Minibinder variants against protein-glutamate methylesterase/protein-glutamine glutaminase

The target is protein-glutamate methylesterase/protein-glutamine glutaminase from Bacteroidota.

Target sequence: MEQKATQPSFKKILVIDDSATDRYIAKRMAEKYYFAEEIVLQELATTALQYLLSLEGTPHLLPQFIFLDINMPEMNGFEFLEEYAKFSESIKLNCIIMMITSSTHPGDLKRAESNPLVIGFLNKPLSKEKFESIKDEFLLKKH

Starting binder: MSRRRRELERELRRVKRERRRVYIEIFPEMLYYSALAHETGSPGRRREYEREEARAYERLRRAIRAYERQLARAERELRAAQ

Modelled complex:
């Protein structure tokens, strides 16, 4: 009988979203589909920036993916990117930013596509198909 | 109106697309060696995997810096074309 558990594909992800429901759904879906071993949740863009900055000296502890909501109070996702752009190269090269949204606003897609730090743009919810698509794109295939 | 503006805008889109491609090409290799280094019980193998990860990171860093220089030039020229 095989006793091996399915290992998560990634070590750590960060979800930045002001909606408690959406944060919870993202965490549960990432767990269900073995996307990440550790899922860090941040309600505010500002606390997420502080979290990332605290890891500057330990890049192996940085989240491999940052799922960034656009519409948040105080500091929105694009304002987050303005501050994030000022961070050291070691933080920015170790994290893949995926913007997420419940909005279909065409202006948001255009803004996201024009930002070189943004690697992907996804509609909520983070689904099985979206997690599997990211795995297909970012994992080395074994033979 | 301006042919040069349209050319600069196309250049910006191309450079951004290629920056994304480089991440997709190199980042999985970094993750692979990072995982191997974490999982191995052998100090010699761990050091080997860490060296491979560092080589992939340096390749990514160099490529991204080159694209960022291209972006900076194109953005300066676009502003000057106003």
């Amino acid at each position: 009988m095989e006793q091996k558990a399915t290992q998560p594909s990634f070590k750590k992800i960060l979800v930045i979203d002001d909606s408690a429901t959406d944060r919870y759904i993202a965490k549960r879906m990432a767990e269900k589909y073995y996307f990440a071993e550790e899922i860090v949740l941040q309600e505010l863009a500002t606390t997420a920036l502080q979290y990332l900055l605290s890891l500057e000296g330990t890049p192996h502890l940085l989240p491999q993916f940052i799922f960034l909501d656009i519409n948040m109070p105080e500091m929105n996702g694009f304002e987050f990117l303005e501050e994030y752009a000022k961070f050291s190269e070691s933080i920015k090269l170790n994290c893949i930013i995926m913007m997420i949204t419940s909005s279909t606003h065409p202006g948001d897609l255009k803004r996201a596509e024009s930002n070189p730090l943004v690697i992907g743009f996804l509609n909520k919810p983070l689904s099985k198909e979206k997690f599997e698509s990211i795995k297909d794109e970012f994992l080395l295939k074994k033979h | 109106m301006s042919r040069r503006r349209r050319e600069l805008e196309r250049e910006l889109r191309r450079v951004k697309r290629e920056r994304r491609r480089v991440y997709i090409e190199i980042f999985p290799e970094m993750l692979y060696y990072s995982a191997l280094a974490h999982e191995t019980g052998s100090p010699g193998r761990r050091r080997e995997y860490e060296r491979e990860e560092a080589r992939a990171y340096e390749r990514l860093r160099r490529a991204i810096r080159a694209y960022e220089r291209q972006l900076a030039r194109a953005e300066r020229e676009l502003r000057a074309a106003q």

All structures and effects described here are computed predictions, and no binding has been measured.

Variant 1. R65V, in helix 2 of the starting binder, lowers predicted affinity. R65 forms a salt bridge with target E89, which the short, neutral valine only grazes, and binder E68 now lies near that same negative charge. Trading attraction for repulsion probably accounts for the loss. The starting design remains the parent.

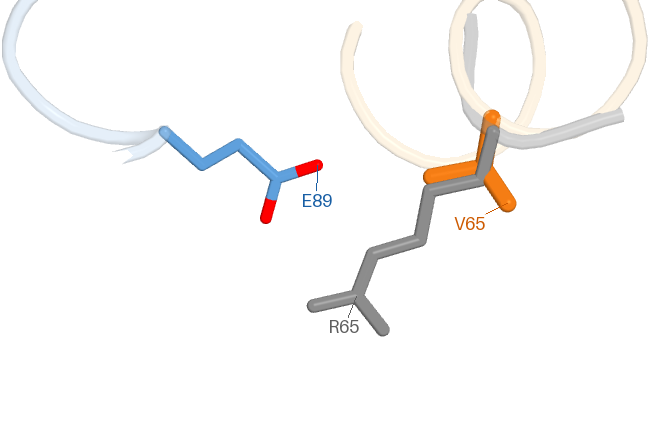
R65V beside target E89, with the old side chain in gray, the new one in orange and target residues in blue. Here and below, any dashes link polar atoms that lie close in one sampled model; the discussion ignores those that don't recur across predictions.

Variant 2. With P28L in helix 1, the modelled interaction gets much weaker. Proline rests against target F138, L139 and L140, whereas leucine keeps only F138. The binder shifts, gaining some backbone hydrogen bonds but losing those from its K16 and R19. The larger side chain seems to fit this patch poorly, and P28 stays.

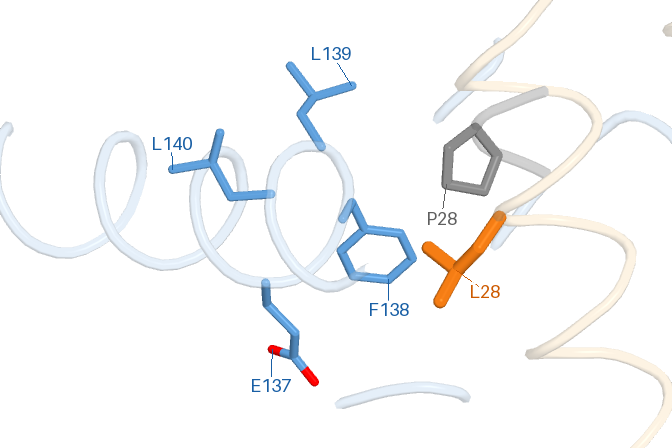
P28L with target E137, F138, L139 and L140.

Variant 3. R20L in helix 1 gives far lower predicted affinity. Leucine still touches target I119 but cannot reproduce arginine's hydrogen bond to that residue's backbone or its salt bridge with target E137. Binder Y23 also loses its bond to target K92, and binder L71 its contact with target P116. The mutation is dropped.

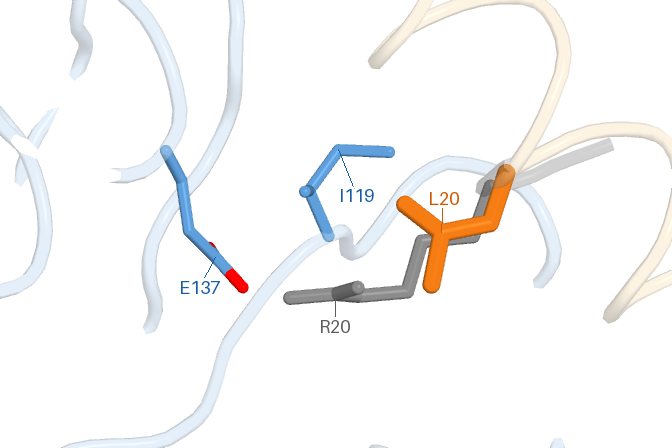
R20L with target I119 and E137.

Variant 4. R20I leaves predicted affinity about level with the parent, which is retained. Like leucine, isoleucine keeps the packing against target I119 and gives up both polar contacts, so their loss alone cannot explain R20L. Here binder Y23 and L71 keep their contacts, which may be part of the difference.

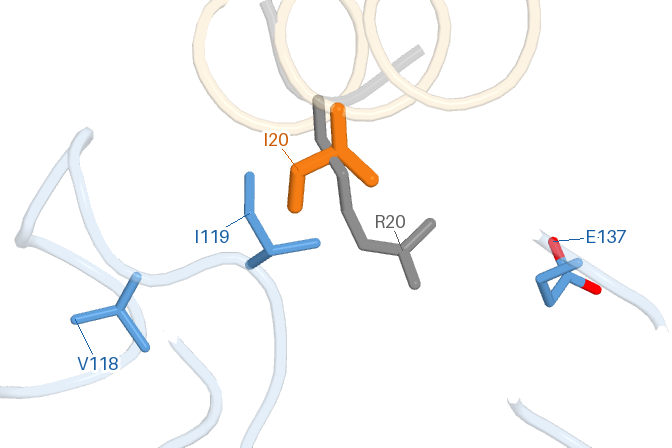
R20I with target V118, I119 and E137.

Variant 5. R65I weakens the modelled interaction and is set aside. Isoleucine reaches target E89 but offers it no positive charge, and binder R61 stops packing against that glutamate. Nonpolar contact appears to be a poor substitute for the salt bridge.

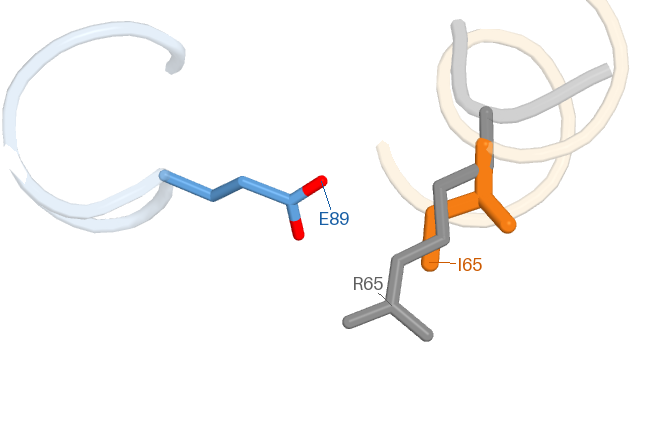
R65I beside target E89.

Variant 6. After R61H in helix 2, predicted affinity is lower. Histidine keeps the contact with target L93 but loses both packing and a salt bridge with target E89, and the bridge from binder R65 disappears too. Histidine is probably too short and too seldom charged to replace R61, which stays.

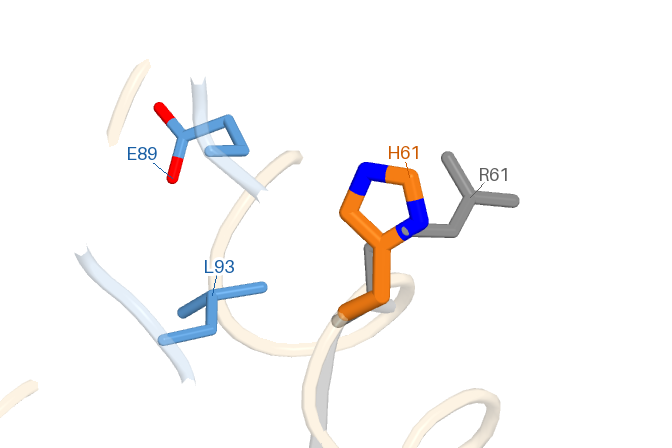
R61H with target E89 and L93.

Variant 7. Y23Q in helix 1 makes the modelled interaction stronger. Glutamine gives up tyrosine's contact with target L93, keeps I96 and I119, and hydrogen-bonds to the backbone of C95 as well as K92. Binder R20 exchanges its polar contacts with target I119 and E137 for backbone bonds to E113, N115 and V118, while binder R19 loses its bond to target P116. The slimmer side chain may let the helix settle better against the target. This variant becomes the parent.

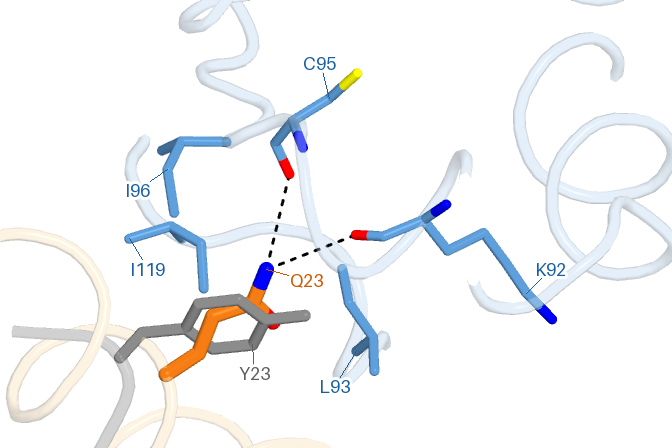
Y23Q with target K92, L93, C95, I96 and I119.

Variant 8. Y57A in helix 2 sharply lowers predicted affinity. The tyrosine lies against target L93, while alanine makes no lasting contact. The binder moves, and its R20 loses the bonds to target E113 and N115, suggesting that the ring helps hold the whole pose. Y57 is kept.

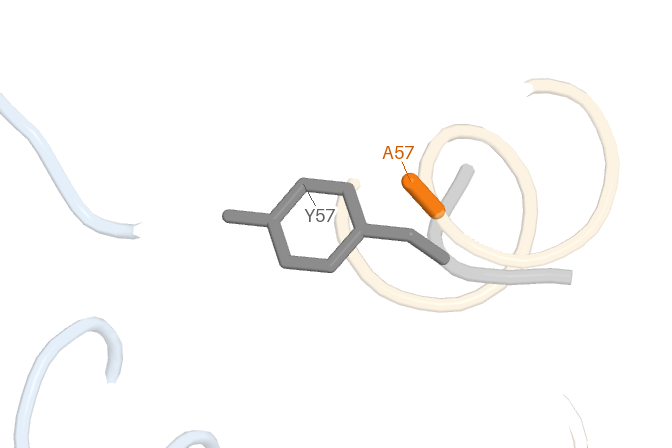
Y57A, with the old binder overlaid on the new pose.

Variant 9. With R65Y, the modelled interaction is much weaker, so the parent stands. Arginine's packing and salt bridge with target E89 vanish, and tyrosine finds no steady partner. Binder R20 and Q23 also lose backbone bonds. As with valine and isoleucine, the missing positive charge is a likely cause.

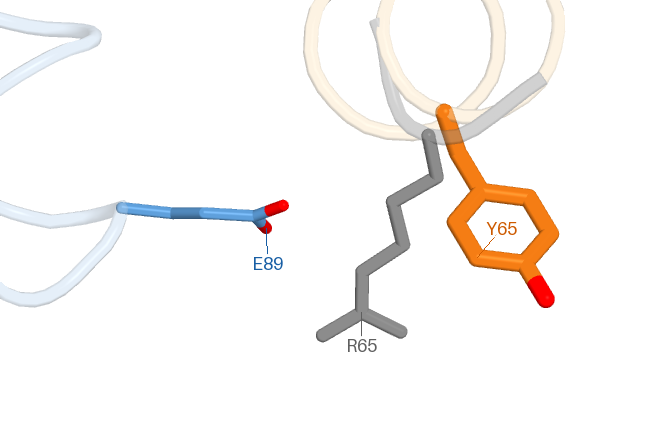
R65Y beside target E89.

Variant 10. R20K raises predicted affinity and is carried forward. Lysine keeps arginine's hydrogen bonds to the backbone of target E113, N115 and V118, adds one to A112, and extends the packing from I119 to P116 and V118. Its compact ammonium group plausibly fits better among the carbonyls where the target helix gives way to a loop.

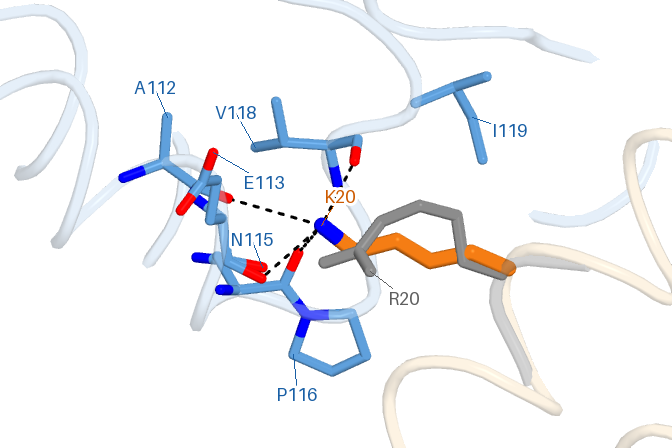
R20K with target A112, E113, N115, P116, V118 and I119.

Variant 11. R5E, early in helix 1, makes no appreciable difference to predicted affinity. Neither side chain has a steady contact with the target, which probably explains why the charge reversal is tolerated. The parent keeps R5.

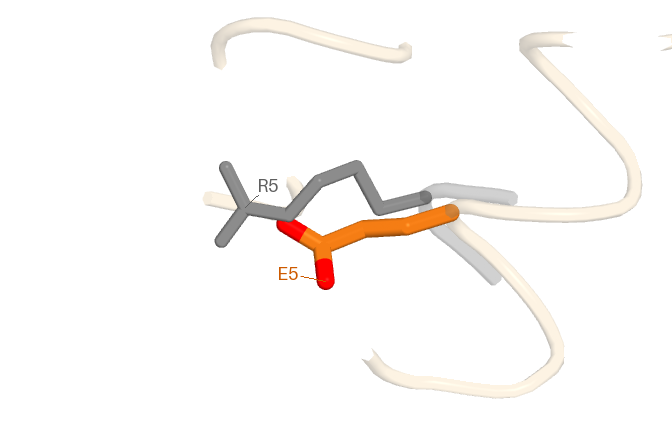
R5E in binder helix 1.

Variant 12. Y32E in helix 1 leaves the modelled interaction about as strong as before and is not adopted. Glutamate lies against target L140 just as tyrosine does, so this contact does not seem to require a ring.

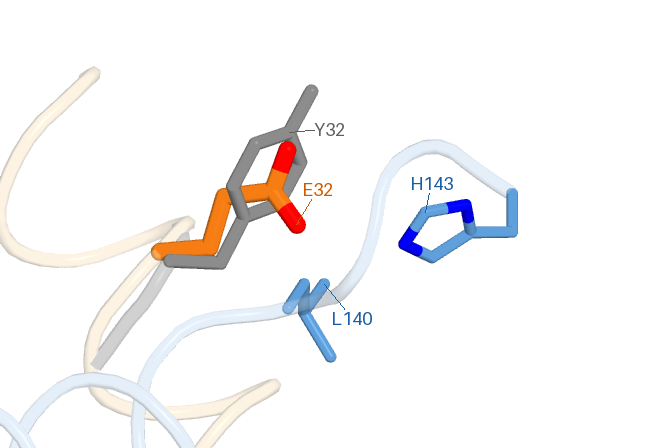
Y32E with target L140 and H143.

Variant 13. With E68D in helix 2, predicted affinity is higher. Neither acid contacts the target steadily, and binder Q23 loses its hydrogen bonds to the backbone of target K92 and C95. The contacts do not explain the gain. D68 joins Q23 and K20 in the parent.

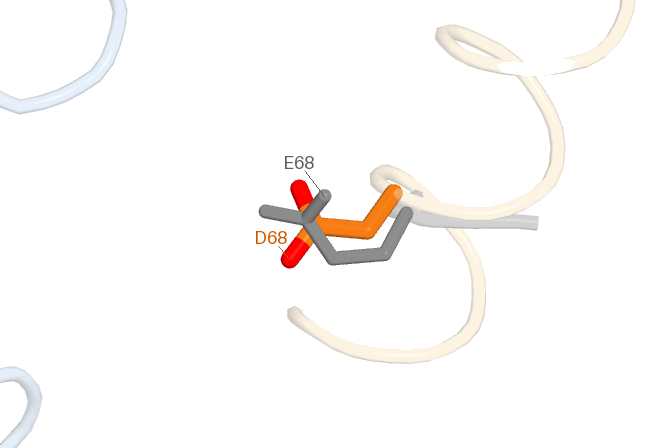
E68D in binder helix 2.

Variant 14. K16N in helix 1 has little effect on predicted affinity. Asparagine preserves the backbone hydrogen bond to target S114 and the contact with P116, but no longer packs against S114. Binder R19 gains packing and a backbone bond at target P116, perhaps compensating. K16 stays.

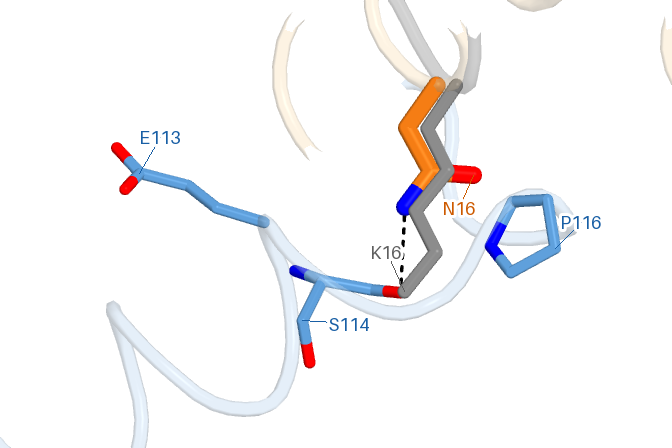
K16N with target E113, S114 and P116.

Variant 15. The modelled interaction is essentially unchanged by L71M in helix 2. Methionine settles against target P116, which leucine only brushes, but packing is lost between binder K16 and target S114 and between binder H38 and target K11. These changes may cancel, and the parent is retained.

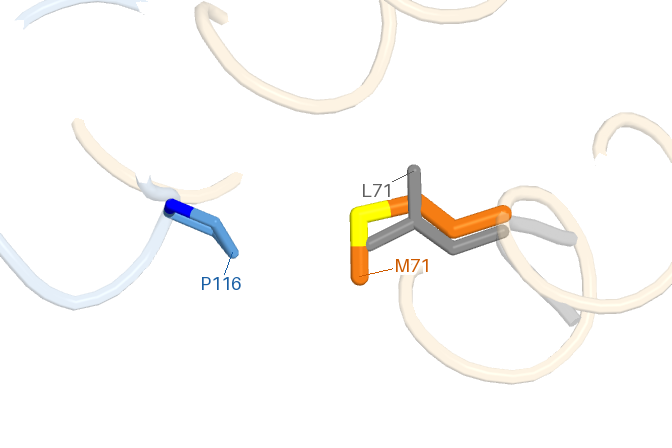
L71M beside target P116.

Variant 16. K20Y brings a large fall in predicted affinity and is discarded. Tyrosine touches target I119 and hydrogen-bonds to E137, but forfeits lysine's backbone bonds to E113, N115 and V118 and its packing against P116 and V118. Binder K16 and Q23 lose packing too. The rigid ring probably cannot occupy the niche that holds lysine's tip.

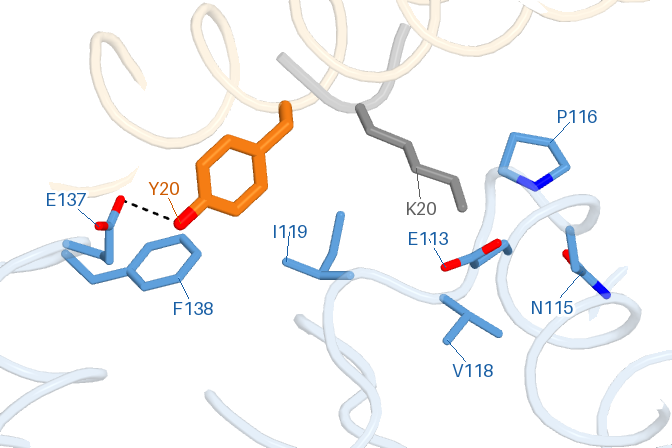
K20Y with target E113, N115, P116, V118, I119, E137 and F138.

Variant 17. F27I in helix 1 greatly weakens the modelled interaction. Phenylalanine spans target Q64, N94, I96 and F138, of which isoleucine reaches only I96. Binder Q23 loses target I96, and binder S34 and H38 lose target K11. The broad ring appears to support packing well beyond its own position, and it stays.

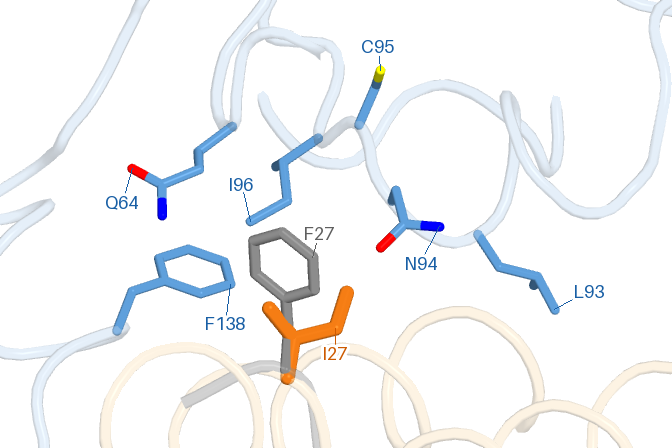
F27I with target Q64, N94, I96, F138 and nearby residues.

Variant 18. For F27V, predicted affinity is lower than the parent's. Valine retains target I96 and F138 but misses Q64 and N94, and binder K16, Q23 and H38 lose some packing. Keeping target F138 may be why valine costs less than isoleucine. The mutation is not kept.

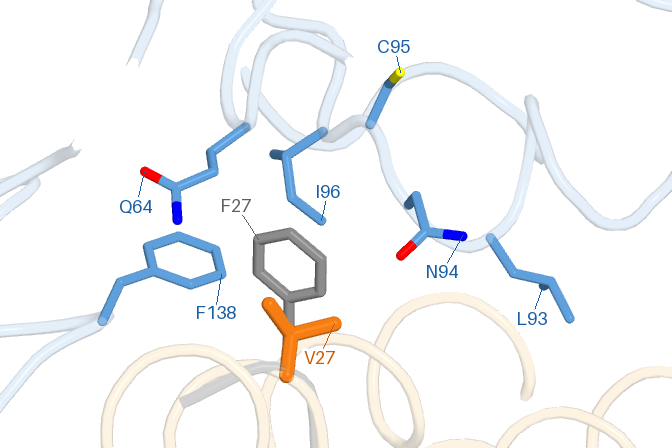
F27V with target Q64, N94, I96, F138 and nearby residues.

The best design overall is variant 13, which carries Y23Q, R20K and E68D and has far higher predicted affinity than the starting binder.

Final binder: MSRRRRELERELRRVKRERKRVQIEIFPEMLYYSALAHETGSPGRRREYEREEARAYERLRRAIRAYDRQLARAERELRAAQ

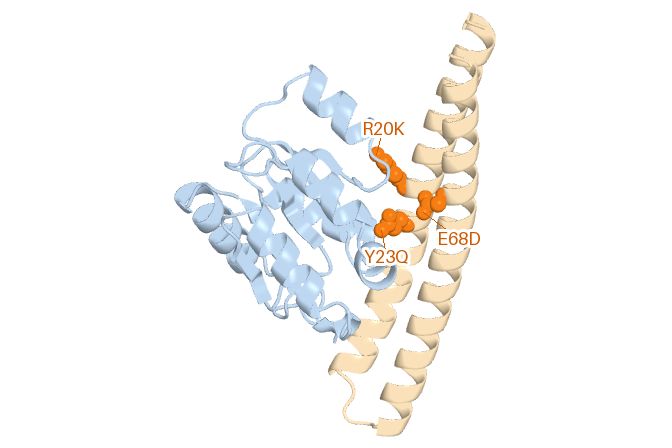
The final complex, with the target in pale blue, the binder in pale orange and the mutated side chains K20, Q23 and D68 as orange spheres.

On binder helix 1, the predictions favor lysine at position 20, where it bonds to the backbone of target E113, N115 and V118. Leucine and tyrosine are very costly there, although isoleucine roughly matches arginine. Glutamine is preferred to tyrosine at binder position 23, against target I96 and I119, even though its hydrogen bonds are absent from the best design. Binder position 27 does best with a phenylalanine ring spanning target Q64, N94, I96 and F138, and position 28 with a compact proline against target F138 and L140. The branched aliphatic replacements tried at these two sites lower predicted affinity.

On helix 2, the predictions favor tyrosine at position 57 against target L93, and arginines at 61 and 65 paired with target E89. They argue against removing that ring or either charge. Aspartate is preferred to glutamate at binder position 68 for no evident structural reason, while binder positions 5, 16, 32 and 71 each tolerate the one substitution tried.